# Exploring replacements in a minibinder for FlgC

The target is the flagellar basal-body rod protein FlgC from Chlamydiia.

Target sequence: MINDIFRSSRVAASGLKAGRTWMNTISNNLANMNSVDTGKKAKDGNYVPYAREVPVFAKVLSEEFRRSKVNGNVVNGVEVKRVAHLDDNVRKVYDPSHPAARRAGTQDAGYVYYPNVSVAQEMSDMRMAAAFYEANLSVIAISKQMTEQALSISRRA

Starting binder sequence: MHIPTEEEIAAMTPQELIANLRAVIDELESTYIGGGMSPEKREYIRQLREALDDLQDELEASL

Predicted starting complex, target first:
Amino acid sequence: MINDIFRSSRVAASGLKAGRTWMNTISNNLANMNSVDTGKKAKDGNYVPYAREVPVFAKVLSEEFRRSKVNGNVVNGVEVKRVAHLDDNVRKVYDPSHPAARRAGTQDAGYVYYPNVSVAQEMSDMRMAAAFYEANLSVIAISKQMTEQALSISRRA
Amino acid sequence: MHIPTEEEIAAMTPQELIANLRAVIDELESTYIGGGMSPEKREYIRQLREALDDLQDELEASL
Repeated sequence: MINDIFRSSRVAASGLKAGRTWMNTISNNLANMNSVDTGKKAKDGNYVPYAREVPVFAKVLSEEFRRSKVNGNVVNGVEVKRVAHLDDNVRKVYDPSHPAARRAGTQDAGYVYYPNVSVAQEMSDMRMAAAFYEANLSVIAISKQMTEQALSISRRA
Repeated sequence: MHIPTEEEIAAMTPQELIANLRAVIDELESTYIGGGMSPEKREYIRQLREALDDLQDELEASL
């Protein structure tokens, strides 16, 4: 009973951090959807566009199980292990007069490489990430209010 | 589905939060079932529903 409330809060706390990171990656993708020049150059001298960020989720194991390595993986939350950068699936637009147009004699000469960021997809992901973040906030808020109610009843007894 | 802000969450009763949270979890699960969601995210959503069910049982027991 009380252990269930504490477990719920711990699980939700890990989800808050993961949800925030997830929302940050989406914000970065939207902010950079037209960033064709990251300030880096490829080996062939062409511009390197922004690489879409994607969070890689992983389980958070209990300290007891992690320490012992005896039992199977009991899932006790979630984290973003790393943020992956997807740099091999660009949107190609023919625009040879553009300053970032690919150089003559290289692959796709005359094309500008744009990040493969879909506004519709990122906005859909943002709604999901916000809902995810908020679900965790709600679990923590419920747990807090139930604890406060229990303390109020105890004081009146 | 209504996704309350942090400020709204702070003002809601446990009953209001549980009702809204269940709707949010239902939408998250339906979206993930229809799309290429990672197993880790799917498992975590299941854990959130389990946590919600535990909290609802606790609230009902306190009545």

All structures here are computer models, and their effects on binding are predicted, not measured.

## L21R and D54E

The starting binder is our first parent sequence, the best design so far. Its L21, in helix 2, rests against target A135 and S138, while its D54, in helix 3, has no steady partner. Is predicted binding preserved, improved, or reduced following L21R and D54E?

Reduced, so neither replacement is kept. The mutant cannot be placed reliably on FlgC. A long, charged arginine probably suits this snug site poorly, although D54E may contribute.

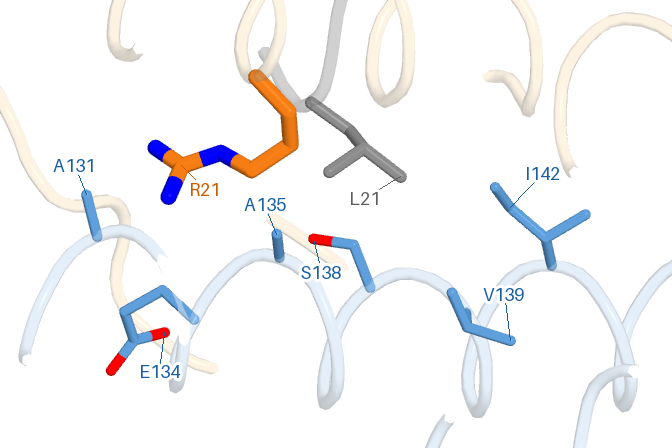
Binder L21R beside target A131, E134, A135, S138, V139 and I142, with the old side chain gray, the new one orange and target residues blue. Only one of the repeated predictions is pictured each time, with dashes for its possible hydrogen bonds; the text goes by what most predictions agree on, which may be fewer bonds.

## V24L and K41L

Binder V24, in helix 2, touches target A131, and binder K41, in helix 3, lies against target W22 and F57. Should V24L and K41L be avoided?

No, they greatly boost predicted binding, and this mutant becomes the parent sequence. L24 additionally reaches target E134 and A135, and L41 adds target F132. Binder L21 gains target V139, while binder I18 loses target I142. Leucine reaches farther than valine and offers aromatic rings an uncharged surface, so either replacement could be helping.

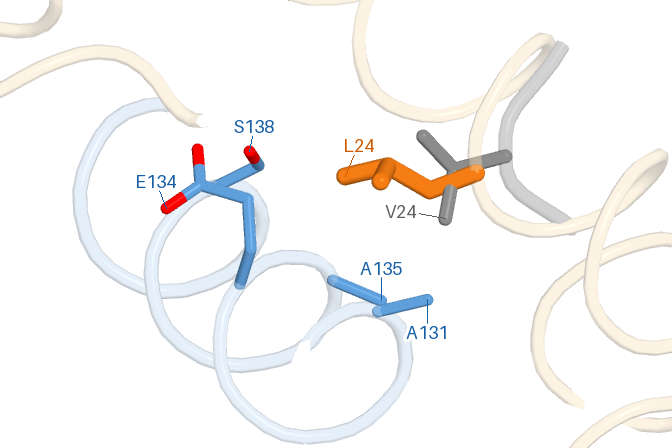
Binder V24L beside target A131, E134, A135 and S138.

## L24V and L41S

Binder L24 now spans target A131, E134 and A135, and binder L41 meets target W22, F57 and F132. Do L24V and L41S leave binding unchanged?

No, predicted binding falls steeply, and both leucines stay. No dependable binding position emerges. Valine restores the shorter starting side chain, and serine is small and polar, so the pair likely removes nonpolar coverage from both helices.

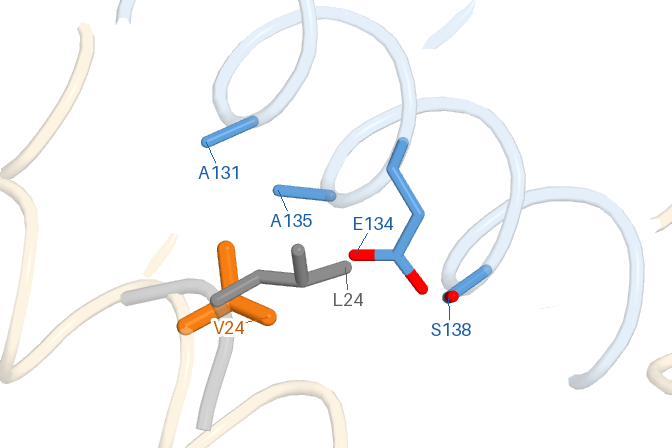
Binder L24V near target A131, E134, A135 and S138.

## L48V and E58D

In binder helix 3, L48 only grazes target V139, and E58 has no consistent contact. Do L48V and E58D weaken the interaction with the target?

Yes, the modelled interaction is far weaker, and the parent sequence stands. The mutant's placement is uncertain, and the sparse original contacts do not explain the loss. Perhaps L48 supports the binder's own fold, which the less helix-friendly valine could disturb.

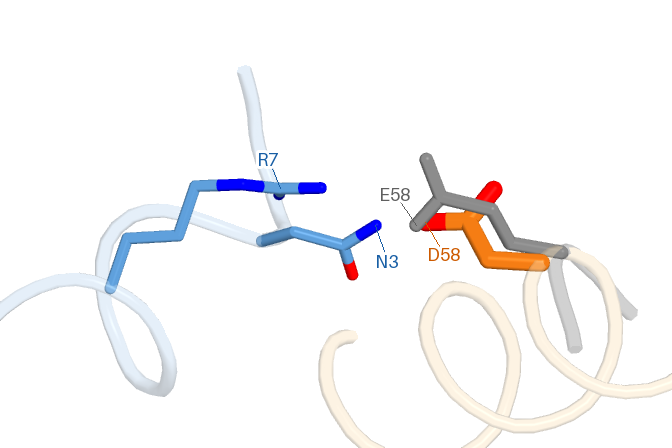
Binder E58D near target N3 and R7, with the mutant overlaid on the parent's pose.

## L28K and M37D

Binder L28, in helix 2, nestles against target M128, A131 and F132. The binder's loop residue M37 also touches M128. Is binding expected to go down after L28K and M37D?

Yes, it is predicted to drop sharply, so both are discarded. The model finds no convincing arrangement for the complex. Both replacements bring charge to a nonpolar patch, where shedding water is probably too costly.

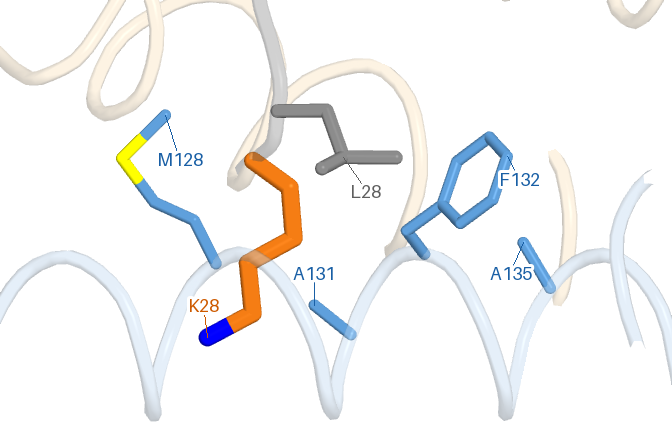
Binder L28K beside target M128, A131, F132 and A135.

## L21G and L52A

Binder L21 contacts target A135, S138 and V139, whereas binder L52, in helix 3, has no regular target partner. Do L21G and L52A preserve, improve, or reduce binding?

They reduce predicted binding, and the parent sequence remains. G21 merely brushes A135 and S138. Binder I18 picks up target I142, and binder L48 settles against target A135 and V139, apparently without making up the difference. Glycine may also loosen the helix, and alanine may leave a gap within the binder.

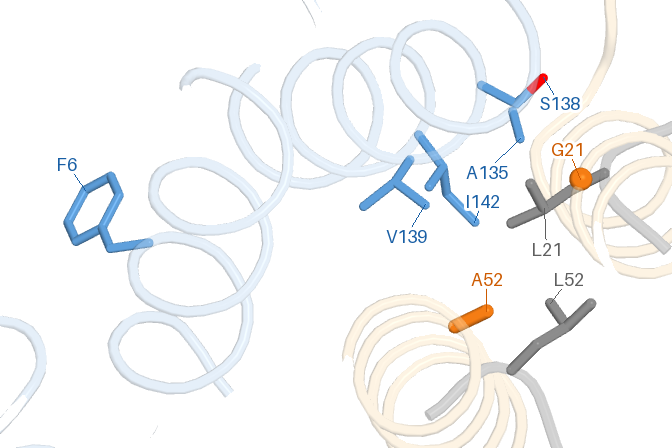
Binder L21G and L52A with target F6, A135, S138, V139 and I142.

## I9V and L28D

Binder I9, in helix 1, leans on target E134 and L137, while binder L28 covers target M128, A131 and F132. Are I9V and L28D best avoided?

Yes, computed binding drops heavily, and neither is carried forward. No trustworthy bound structure results. Valine trims just one carbon, so aspartate's charge on a nonpolar patch is the likelier cause, though the pair cannot be separated.

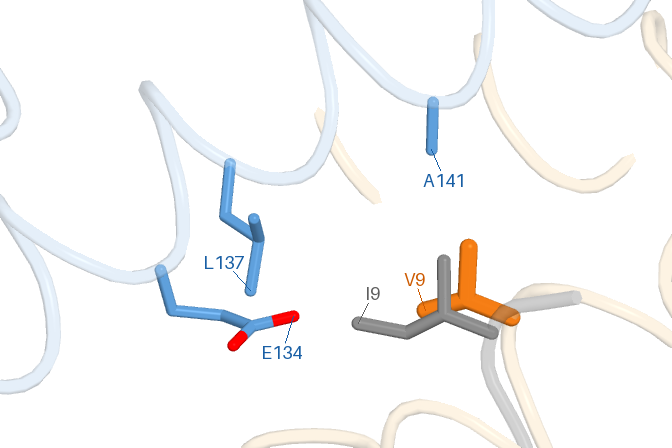
Binder I9V beside target E134, L137 and A141.

## I45E and L55V

Along binder helix 3, I45 touches target F132, and L55 meets target I142 and M146. Does binding stay the same with I45E and L55V?

No, predicted binding is much poorer, so the parent sequence is retained. How this mutant would dock is unclear. Glutamate plausibly sits badly against phenylalanine, and valine may be too short to reach leucine's partners.

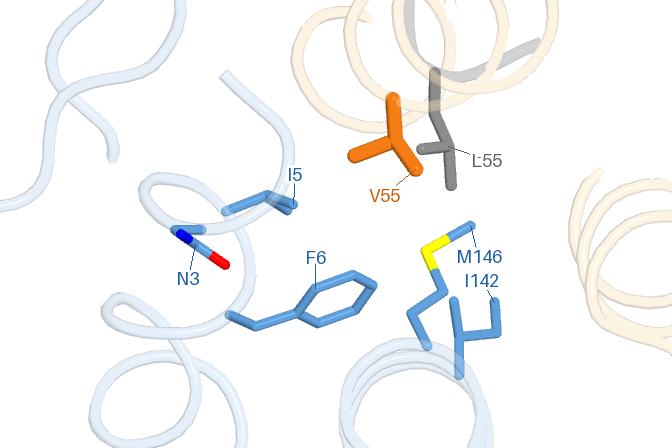
Binder L55V near target N3, I5, F6, I142 and M146.

## L41Y and Q47N

Binder L41 sits among target W22, F57 and F132. Farther along helix 3, Q47 hydrogen-bonds to the backbone of target N76. Do L41Y and Q47N weaken the interaction?

No, the predicted interaction is essentially unaffected, and without a gain the parent sequence stays. Y41 keeps the same aromatic neighbours, N47 keeps the hydrogen bond, and binder E43 gains a salt bridge to target K59. Each new side chain seems able to do its predecessor's job.

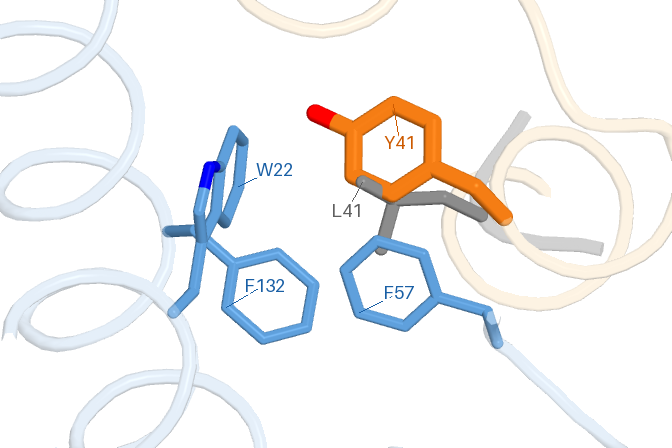
Binder L41Y among target W22, F57 and F132.

## L41I and L52F

Binder L41 faces the target's aromatic cluster, while binder L52 makes no lasting contact with FlgC. After L41I and L52F, does binding go down?

Yes, predicted binding declines greatly, and both are dropped. Yet I41 still touches target W22, F57 and F132, and F52 reaches target V70 and V139, so the contacts alone offer no explanation. Isoleucine's branching near the backbone or phenylalanine's bulk may strain the fit.

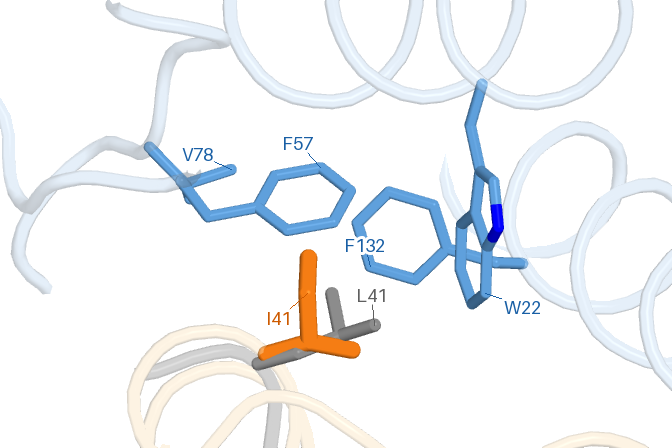
Binder L41I with target W22, F57, V78 and F132.

## E40R and Q47G

Binder E40, in helix 3, lies along target F57 and A58, and binder Q47 bonds to the backbone of target N76. Is binding preserved, improved, or reduced by E40R and Q47G?

Reduced, according to the prediction, so the parent sequence holds. R40 keeps those neighbours but also meets target K59, bringing positive charges together. G47 loses the hydrogen bond and only skims target V75. Repulsion, the missing bond and glycine's flexibility could each contribute.

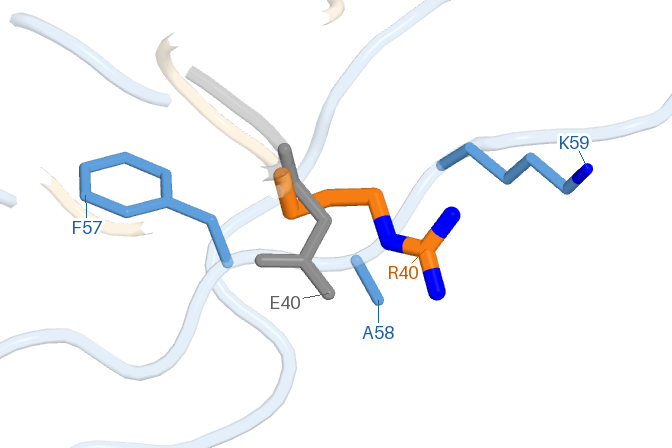
Binder E40R beside target F57, A58 and K59.

## L21I and L52F

Binder L21 rests on target A135, S138 and V139, and binder L52 lacks a steady target contact. Should we steer clear of L21I and L52F?

Yes, modelled binding suffers badly, and neither is kept. I21 loses A135, F52 finds no stable partner, and binder Y32 gains target M128. Both mutants carrying L52F fare much worse, which suggests crowding within the binder, but each also carries a leucine-to-isoleucine replacement.

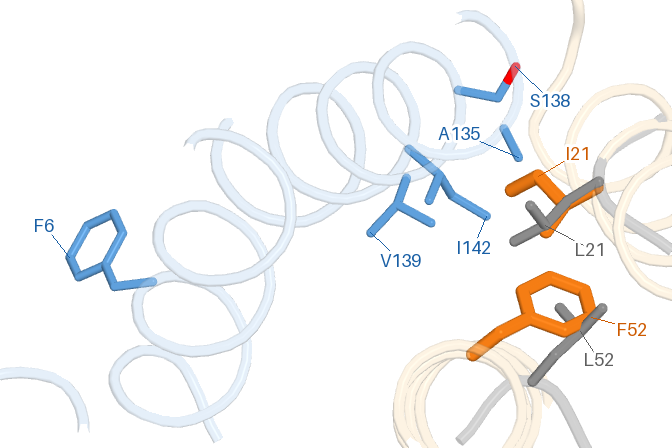
Binder L21I and L52F near target F6, A135, S138, V139 and I142.

## N20E and L55A

Binder N20, in helix 2, hydrogen-bonds to target S138, while binder L55 covers target I142 and M146. Do N20E and L55A leave binding as it is?

No, predicted binding falls a long way, and we keep the parent sequence. The mutant has no well-defined place on the target. Alanine probably leaves the nonpolar patch uncovered, and glutamate, which cannot donate a side-chain hydrogen bond as asparagine does, may upset the link to S138.

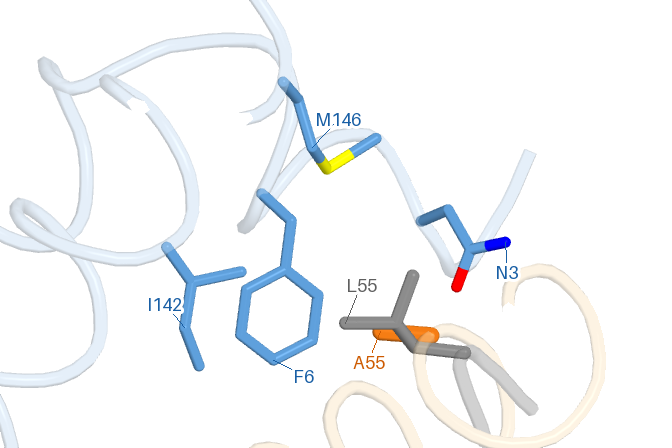
Binder L55A near target N3, F6, I142 and M146, with the mutant superimposed on the parent's pose.

## L17R and L24I

In binder helix 2, L17 touches target A141 and I142, and L24 touches target A131, E134 and A135. Do L17R and L24I loosen the binder's hold?

Yes, they are predicted to weaken it greatly, so both are set aside. I24 keeps its partners, while R17 retains I142, loses A141 and hydrogen-bonds to target Q145. The binder shifts, losing the backbone hydrogen bond from its M12 to Q145 and the contact between its L55 and target M146. Accommodating arginine may drive that shift, though isoleucine's shape could matter too.

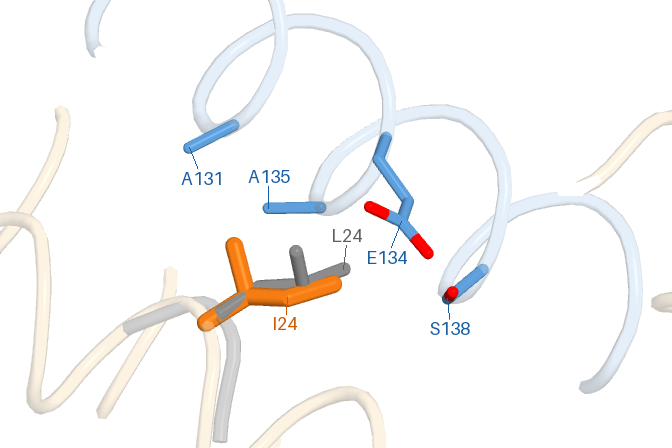
Binder L24I beside target A131, E134, A135 and S138.

## E16Q and L55F

Binder E16, in helix 2, has no persistent target contact, and binder L55 lies against target I142 and M146. Will binding go down after E16Q and L55F?

No, predicted binding goes up instead, and this mutant becomes the parent sequence. F55 keeps leucine's partners and adds target N3, V139 and S143. Binder I18, E27 and Y44 gain packing against target I142, R127 and F6, respectively. Because Q16 still has no steady partner, the broad aromatic ring is the likelier source of the gain, although removing a charge at position 16 may help.

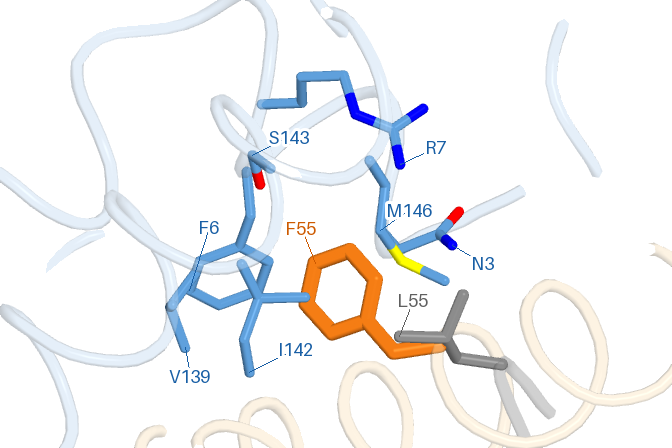
Binder L55F among target N3, F6, R7, V139, I142, S143 and M146.

## L28E and F55A

Binder L28 meets target M128, A131 and F132, while binder F55 spreads over target N3, V139, I142, S143 and M146. Is binding preserved, improved, or reduced following L28E and F55A?

Greatly reduced in the prediction, leaving the parent sequence in place. The complex cannot be modelled with confidence. As in earlier mutants, charge at binder position 28 and a small side chain at 55 probably undermine separate nonpolar patches.

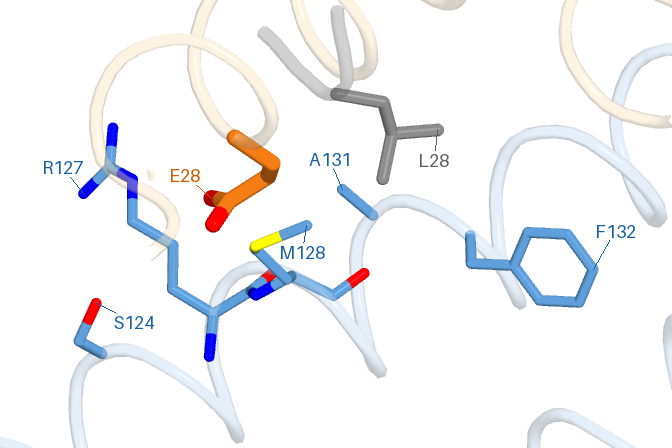
Binder L28E near target S124, R127, M128, A131 and F132, with the mutant laid over the parent's pose.

## L24V and F55L

Binder L24 reaches target A131, E134 and A135, and binder F55 covers the patch around target I142. Should L24V and F55L, which restore the starting residues, be avoided?

Yes, predicted binding drops steeply, and neither is adopted. V24 touches only A131, and L55 only I142. Binder I18, N20 and L21 lose their links to target I142, S138 and V139, respectively. New contacts from binder M1, Y32 and E58 to target A131, M128 and M1 apparently cannot replace the reach of the larger side chains.

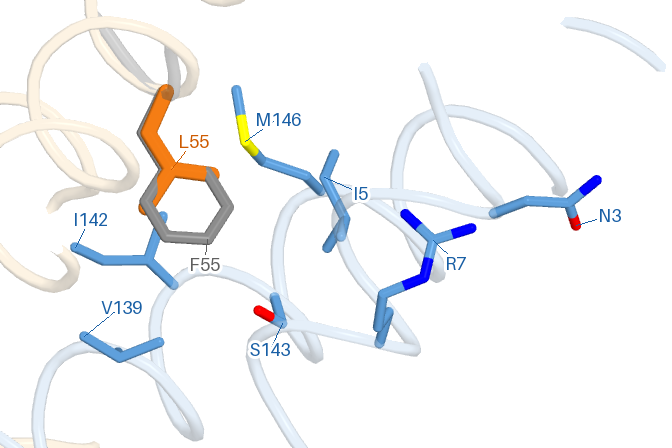
Binder F55L with target N3, I5, R7, V139, I142, S143 and M146.

## The design with E16Q, V24L, K41L and L55F

The best design overall carries these four replacements. It has a confidently modelled interface and is predicted to bind far better than the starting binder.

Final sequence: MHIPTEEEIAAMTPQQLIANLRALIDELESTYIGGGMSPELREYIRQLREALDDFQDELEASL

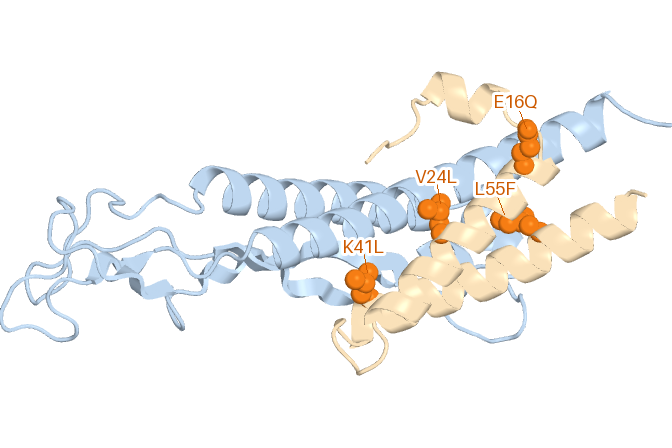
The whole final complex, with the target pale blue, the binder pale orange and side chains that differ from the start as orange spheres.

What, then, does FlgC want from a binder? The predictions favor nonpolar coverage of the target helix running through M128 to M146. Binder leucines at 17, 21, 24 and 28 supply much of it, with isoleucine at 45 and phenylalanine at 55. Against target W22, F57 and F132, they favor leucine at binder position 41, with tyrosine apparently tolerated. Binder Y44 packs extensively and hydrogen-bonds to target N136 and the V11 backbone, though no mutant tests it.

Around this core, the favored design has amides at binder positions 20 and 47 for hydrogen bonds, and glutamates at 27, 40 and 58 near target R127, K59 and R7.

Since all replacements come in pairs, advice on single positions is inference. Within the binder, the predictions disfavor charge at 17, 21, 28, 37 and 45, positive charge at 40, smaller side chains at 21, 24, 41, 48 and 55, and replacing L52. They also caution against treating isoleucine as interchangeable with leucine, because shape appears to matter here alongside hydrophobicity.